Nanobody substitutions against a tetracyclin repressor-like protein

The target was the tetracyclin repressor-like C-terminal domain-containing protein from Micromonospora sp. KC213.

Target sequence: MFVDVGEGGQPALSVLLRAAPTHGDATERLQGVFDRQFLPVFRAAYPDQPDIDQRAALVFSQTIGMAYCRYLLRLEPLASMDKNAVHQAIAGVIRHFLTEPIAGPASDSM

Starting nanobody, numbered sequentially along the chain: DVQLVESGGGLVQPGGSLRLSCAASESIKNVPLMAWYRQGPGEQRELVAVIRSDGGTNYADSVKGRFTISRDNAKNMVYLLMSNLRPEDTAVYYCNRWLFSPWGQGTQVTVSS

Structure prediction before any mutation:
């Protein structure tokens, strides 16, 4: 899922992200968004995926990270890149976390 | 902003059918999940159906076997075909991609004799 609200709802997201390191209320709200809105749709979409909770958390982290760097910090060149190009690049990362191995059992030989 | 516009609702008798449409203003082919939700009077919005970019689908137990979600990436459309409708299916139906997208106005479905 892409962070389109970041462009249209940037003040609210940027307030939460700016406050999260120093305000537990903002962190709690972000946890709530993950637990109640983000994660349930991934569980519904991948009902047979035993590690979907971890995969959804990785997807969420990439989505938040892109929004933080692009819209809050305005880091270049990311802030000036074409929005569709950024979304397409991030979609590849999201697809990886949903379809490829992300963590395996510990190797006996390691 | 990506705009998602729902349409196709209406008044229908119990046992009837409707097809809802969701038109997206931008490409949906790289969106990992598209979903339909509904909200009845005084109720919380609930997930009804979800479709993955690879075509996999899942449904709430209350609608399984009666509703079908589909997507047409070439037309940027998501559909919900509703069959054997019941009065408890009365709700405003919303389509959405995920949590940070604003909700649209939705489309009203009313199942009544």
């Amino acid at each position: 899922m892409f962070v389109d609200v970041g462009e249209g709802g940037q003040p609210a997201l940027s307030v939460l992200l700016r406050a999260a390191p120093t305000h537990g209320d903002a962190t709690e709200r972000l946890q709530g968004v993950f637990d109640r809105q983000f994660l349930p749709v991934f569980r519904a979409a991948y009902p047979d995926q035993p590690d979907i909770d971890q995969r959804a958390a990785l997807v969420f982290s990439q989505t938040i990270g892109m929004a933080y760097c692009r819209y809050l910090l305005r880091l270049e060149p990311l802030a000036s890149m074409d929005k569709n190009a950024v979304h397409q690049a991030i979609a590849g990362v999201i697809r990886h976390f949903l379809t490829e191995p992300i963590a395996g059992p510990a190797s006996d030989s390691m | 902003d990506v705009q998602l516009v729902e349409s196709g609702g209406g008044l229908v008798q119990p046992g009837g059918s409707l097809r809802l449409s969701c038109a997206a203003s931008e490409s949906i082919k790289n969106v990992p999940l598209m979903a339909w939700y509904r909200q009845g009077p005084g109720e919380q919005r609930e997930l009804v159906a979800v479709i993955r970019s690879d075509g996999g689908t899942n449904y709430a137990d209350s609608v399984k076997g009666r509703f079908t979600i589909s997507r047409d990436n070439a037309k940027n459309m998501v559909y919900l075909l509703m069959s054997n409708l019941r009065p408890e299916d009365t709700a405003v139906y919303y389509c959405n991609r995920w949590l940070f997208s604003p909700w649209g106005q939705g489309t009203q479905v009313t199942v009544s004799s």

All structures and binding effects here were predicted computationally, and none was measured.

As for L33D with F100Y, the binder ended up with far worse predicted binding than the starting design, which stayed the working design. Binder L33 in CDR1 had rested on target V41, F42, A45 and Y46, and F100 in CDR3 on target V3, L13, F60, T63 and I64. No reliable pose emerged, perhaps because a charge and a hydroxyl were costly to bury against such greasy surfaces.

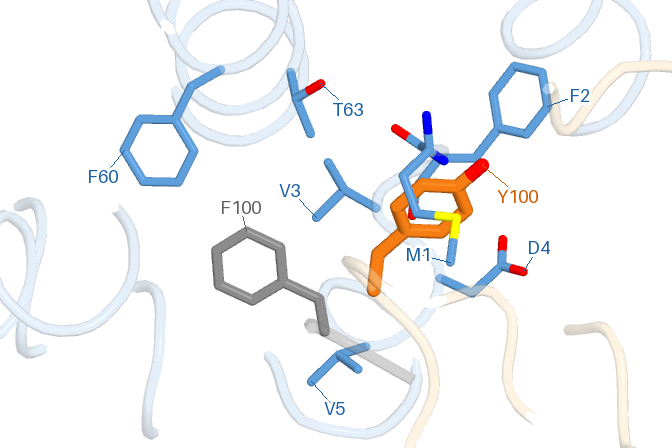
F100Y laid onto the earlier pose, with the old side chain gray, the new one orange and target residues, including V3, F60 and T63, blue. Dashes in these pictures mark polar contacts in a single prediction; some don't hold up in repeat predictions, and the text doesn't count them.

The N30V, W98L and L99Y candidate was predicted to be neither stronger nor weaker than the working design. In a shifted pose, binder position 98 traded target F2, F38 and T63 for V41, while position 99 left target V33, Q37 and F38 for T63 and I94. Binder V30 settled against target Q88 and A91. Gains and losses may have cancelled, and nothing was kept.

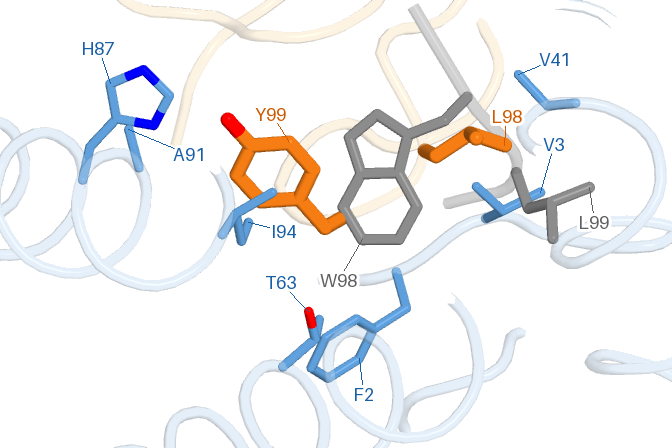
W98L and L99Y with target F2, V41, T63 and I94.

It seemed that N30W with L33F was inconsequential for modelled binding, and neither was retained. Binder W30 leaned on target Q88, which asparagine had only grazed. Binder F33 covered the same patch as leucine, suggesting room there for a larger hydrophobic group.

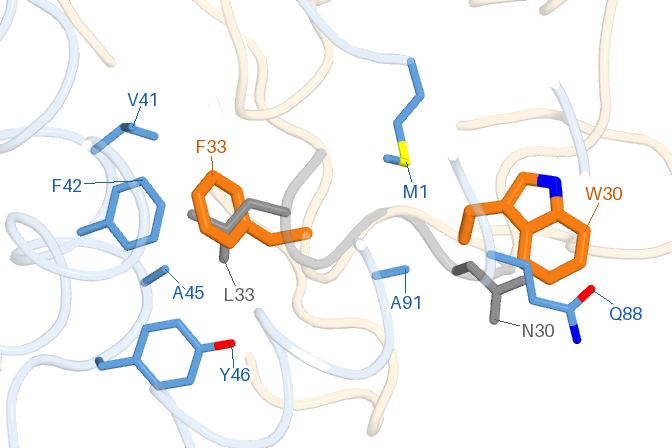
L33F and N30W with target V41, F42, Y46 and Q88.

In terms of predicted binding, L33K, R52F and L99Y made the binder far inferior to the working design. The candidate could not be placed with confidence. Lysine brought charge to a hydrophobic contact, and phenylalanine could not replace the hydrogen bond from binder R52 in CDR2 to the target A45 backbone. Either might have hurt.

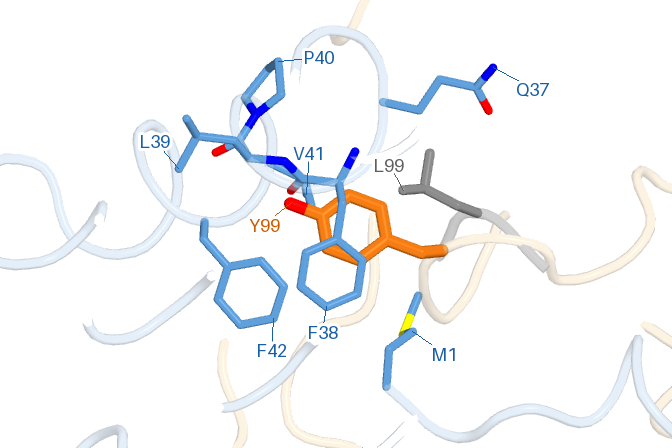
L99Y laid onto the earlier pose, with target Q37, F38 and V41.

With L33V, V50S and F100L, the binder ended up binding worse in the prediction. Binder V33 fell short of target Y46, and S50 only brushed target A44 and A45, which valine had covered. The pose moved, and binder L100 met just target F38. Thinner hydrophobic packing was a plausible cause, though no single substitution could be blamed.

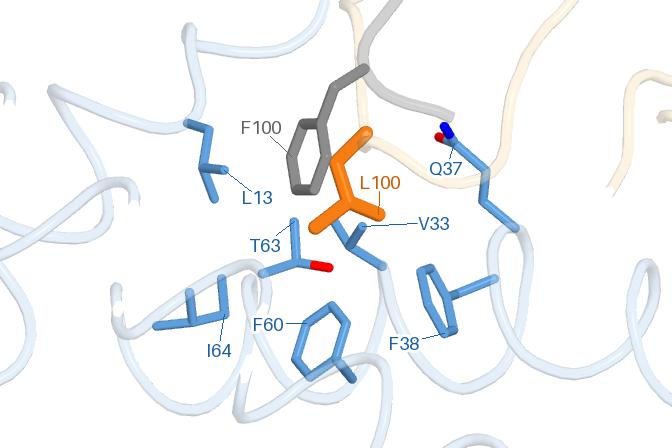
F100L with target L13, F38, F60 and T63.

The R52S, N58D and F100V candidate was computed to be much the weaker binder. It had no dependable pose. Binder R52 and N58 had hydrogen-bonded to the backbone of target A45 and A44, respectively. Serine may have been too short to do so, and aspartate lacks asparagine's donor group.

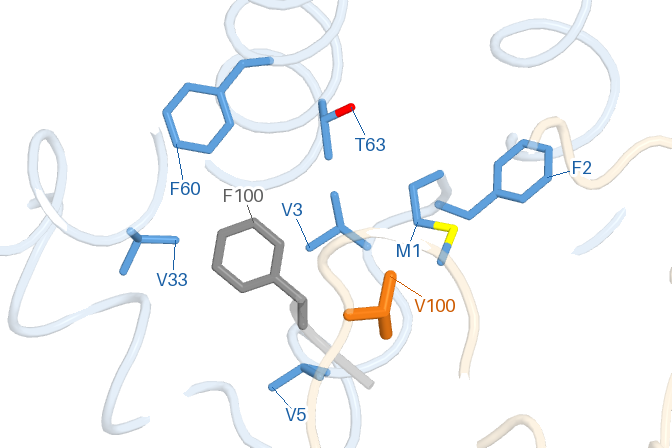
F100V laid onto the earlier pose, with target V3, V33, F60 and T63.

Placed in the working design, L99G with P102N appeared favorable to predicted binding, and both were carried forward. Glycine gave up leucine's packing on target V33, Q37 and F38, but binder F100 now lay against those residues. Binder N102 hydrogen-bonded to target D4, where proline had made no lasting contact. A more flexible CDR3 may have allowed this rearrangement.

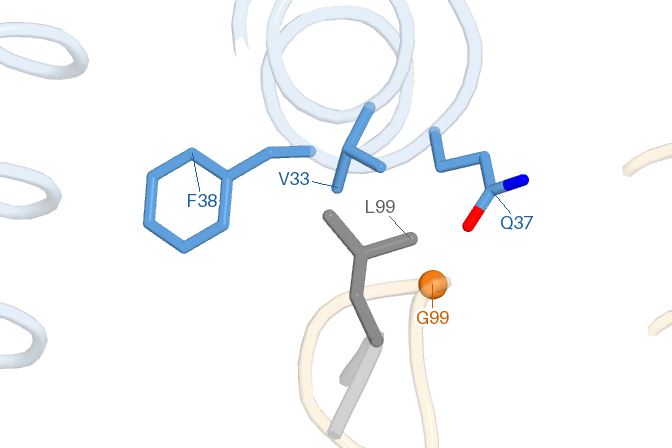
L99G with target V33, Q37 and F38.

For binding the target, R52N with F100Y was predicted to make the binder far inferior to the working design. No trustworthy pose was found. Asparagine may have lacked arginine's reach to target A45 and Y46, while tyrosine added a polar group to a ring that had sat against target V33 and F38.

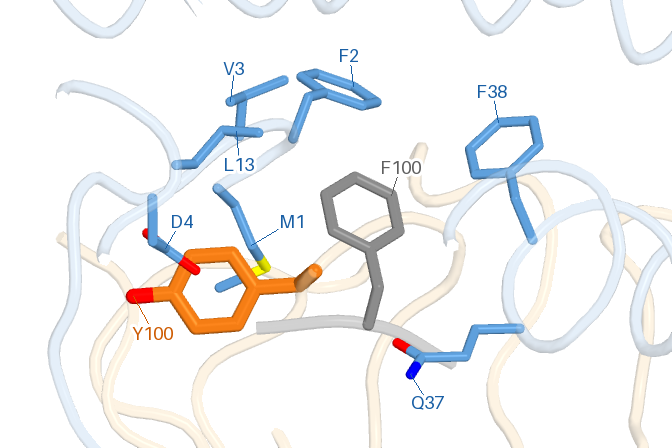
F100Y laid onto the earlier pose, with target L13, Q37 and F38.

As for I28L, R97K and W98D, the binder ended up with better predicted binding, and this became the working design. Binder R97 and W98 had hydrogen-bonded to the backbone of target M1 and F2. After a shift in pose, binder L28 and K97 had no persistent contact, and D98 rested on target F38. These changes were mostly losses and did not explain the improvement.

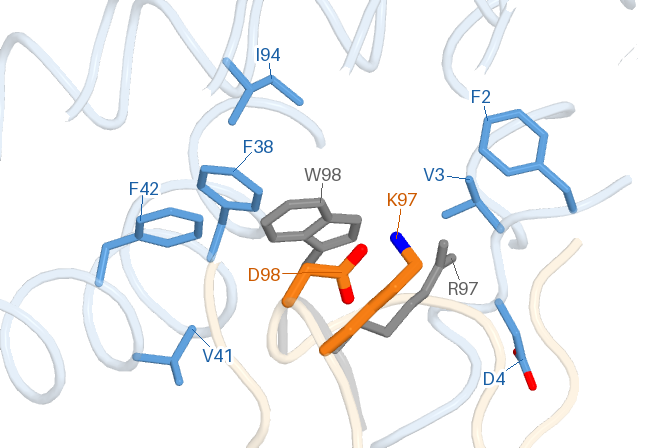
W98D and R97K with target F2, F38 and F42.

The E26H, D98Y and N102V candidate, built from that design, was predicted to be the weaker binder. Binder Y98 reached beyond target F38 to F42 and I94, while V102 only skimmed the target. Binder H26 touched target H87 without glutamate's hydrogen bond, and binder N30 lost target A91. The CDR1 losses may have outweighed the added aromatic packing.

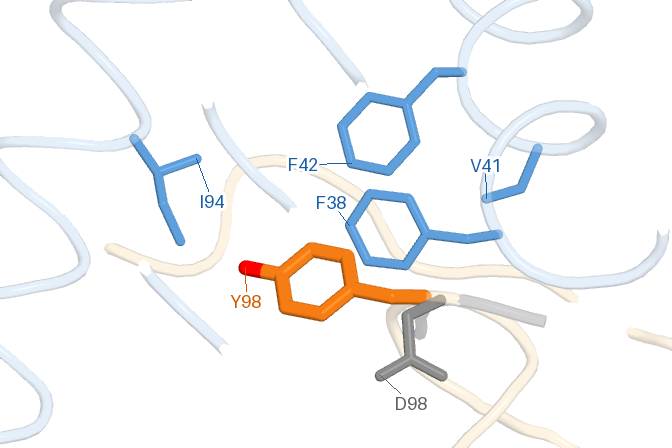
D98Y with target F38, V41, F42 and I94.

It seemed that N58F, S101D and N102P together were strongly unfavorable to computed binding. Binder F58 lay against target A44 but could not keep asparagine's hydrogen bond to its backbone, and binder V50 lost that alanine too. Binder D101 and P102 made little or no contact, while binder D1 came close to target D4. The missing bond and like-charge repulsion could both have contributed.

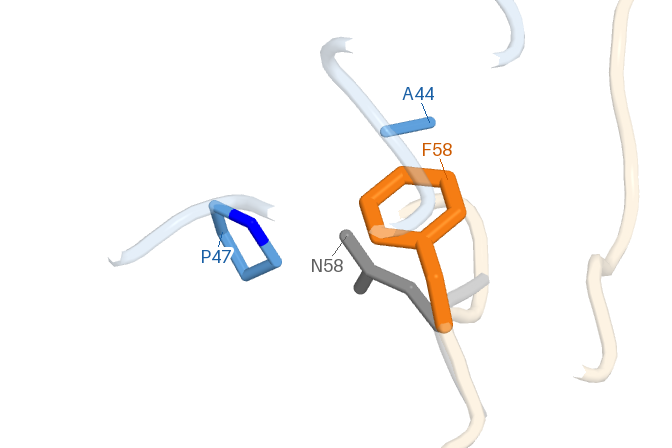
N58F with target A44 and P47.

In terms of predicted binding, P32I, S53D and F100L made the binder superior to the working design, and all were adopted. As the pose shifted, binder position 32 moved from target L98 to I94 and R95. Binder D53 formed a salt bridge with that same arginine, where serine had no regular partner. Binder L100 kept only target F38 from phenylalanine's broad footprint, so the gains around target R95 may have compensated.

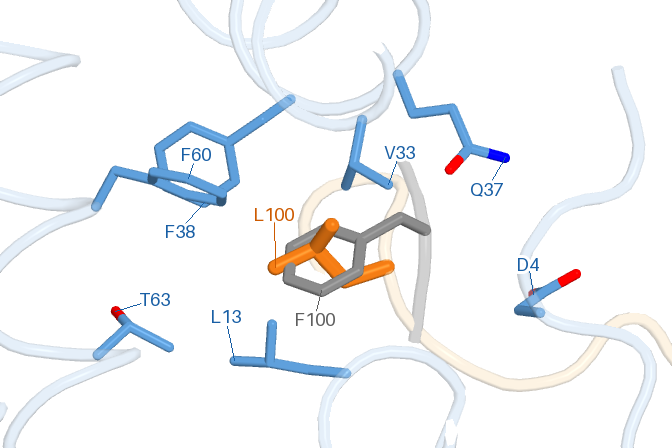
F100L with target L13, V33, Q37, F38 and F60.

With N30P and V50I, the binder ended up with worse expected binding. Binder P30 kept target H87 and Q88 but lost A91. Binder I50 covered target V41, A44 and A45 as valine had, yet binder N58 lost its hydrogen bond to target A44, possibly because the extra bulk nudged CDR2.

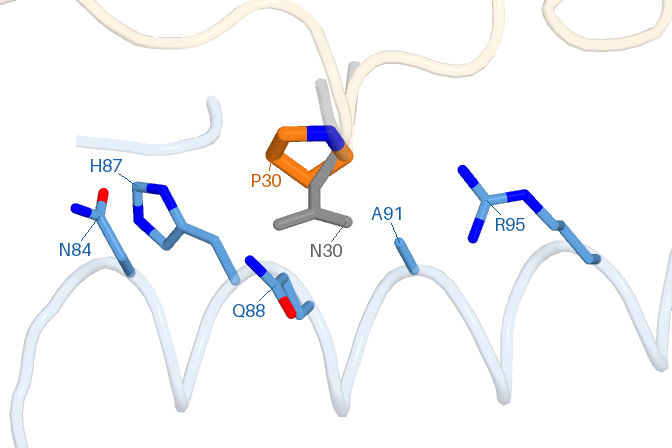
N30P with target H87, Q88 and A91.

The V50A and D98S candidate was modelled as a weaker binder than the working design. Binder A50 retained target A45 but lost V41 and A44, while binder S98 settled on target F38 in an altered pose. Binder N102 also lost its packing on target P11. Alanine was probably too small to fill valine's place.

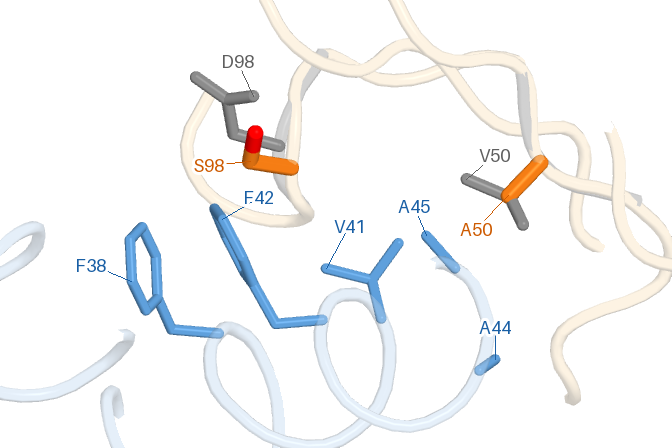
D98S and V50A with target F38, V41, A44 and A45.

Placed in the working design, N30F, D98N and N102P appeared inconsequential for predicted binding and were not kept. Binder F30 still met target H87 and Q88, and N98 stayed as peripheral as aspartate. Binder P102 exchanged hydrogen bonds to the target G9 and Q10 backbone for packing on target D4, suggesting that those bonds were replaceable.

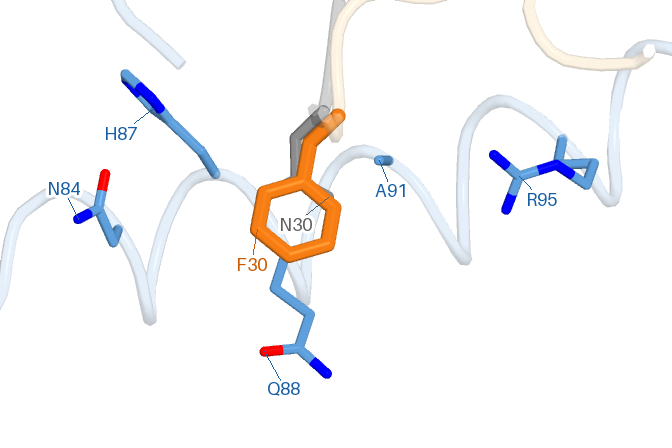
N30F with target H87, Q88 and A91.

For binding the target, L33M, L100W and S101T were predicted to leave the binder inferior to the working design. Binder M33 kept leucine's partners, W100 added target L13, F60 and T63, and binder T101 reached target Q37. Binder N102 lost target P11, but the mostly richer contacts offered no clear explanation.

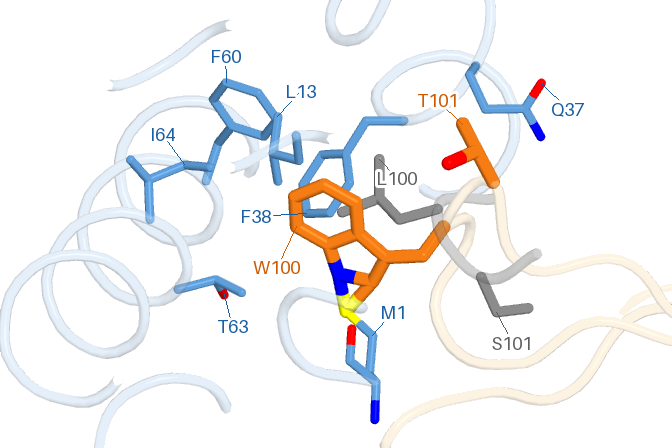
L100W and S101T with target L13, Q37, F38 and F60.

As for V50K, N58Q and L100I, the binder ended up far worse in predicted binding. No convincing pose remained. Lysine put a long, charged chain where valine had met target V41, A44 and A45, and glutamine may have overshot the hydrogen bond to target A44. Isoleucine's share could not be separated.

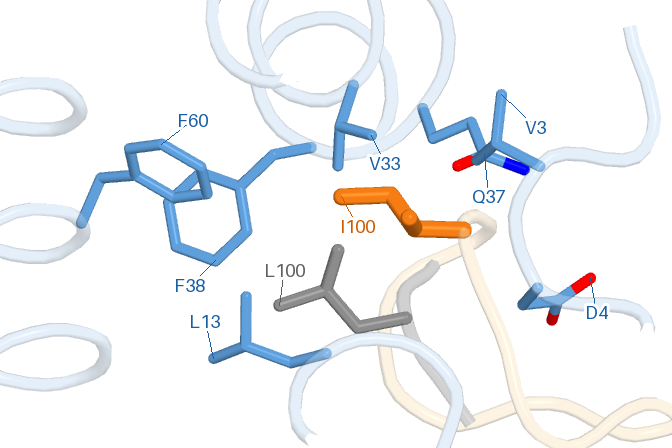
L100I laid onto the earlier pose, with target L13, V33 and F38.

The E26T and D98E candidate was computed to be neither stronger nor weaker, so the working design stood. Binder T26 gave up a salt bridge to target K83, and binder E98 still only grazed target F38, V41 and F42. In the shifted pose, a new hydrogen bond from the binder G99 backbone to target Q37 may have offset the loss.

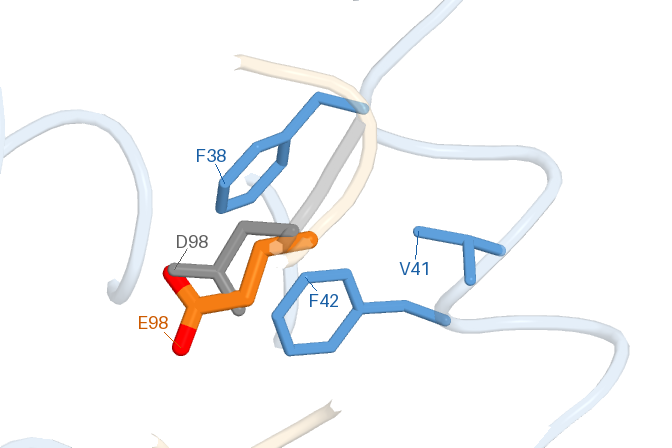
D98E with target F38, V41 and F42.

The best design overall carried I28L, P32I, S53D, R97K, W98D, L99G, F100L and P102N. It had a confidently modelled interface and was predicted to bind far better than the start.

Final sequence: DVQLVESGGGLVQPGGSLRLSCAASESLKNVILMAWYRQGPGEQRELVAVIRDDGGTNYADSVKGRFTISRDNAKNMVYLLMSNLRPEDTAVYYCNKDGLSNWGQGTQVTVSS

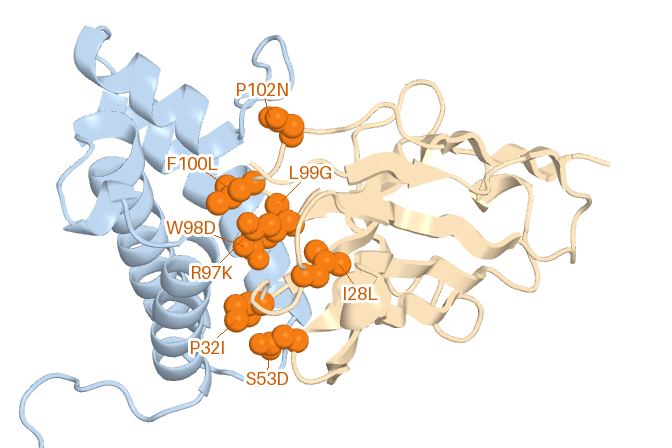
The whole final complex, with the target pale blue, the binder pale orange and side chains that differ from the start as orange spheres.

Every candidate combined substitutions, so preferences at individual positions remained inferences. The predictions favored hydrophobic cover over target V41, F42, A44 and A45, supplied by binder L33, V50 and framework L47. Position 33 tolerated phenylalanine, whereas every candidate replacing V50 fared worse. Beside that patch, they favored binder R52 and N58 hydrogen-bonding to the target backbone, and every candidate replacing either fared far worse.

The predictions also favored a combination of aliphatic binder I32 against target I94 and R95, acidic binder D53 paired with that arginine, and binder L100 on target F38. In CDR3, they favored G99 with N102 and did not require an aromatic residue at 98 or 100. The things to avoid were charge at binder positions 33 and 50, loss of the CDR2 hydrogen bonds, and CDR3 bulk added merely to touch more of the target.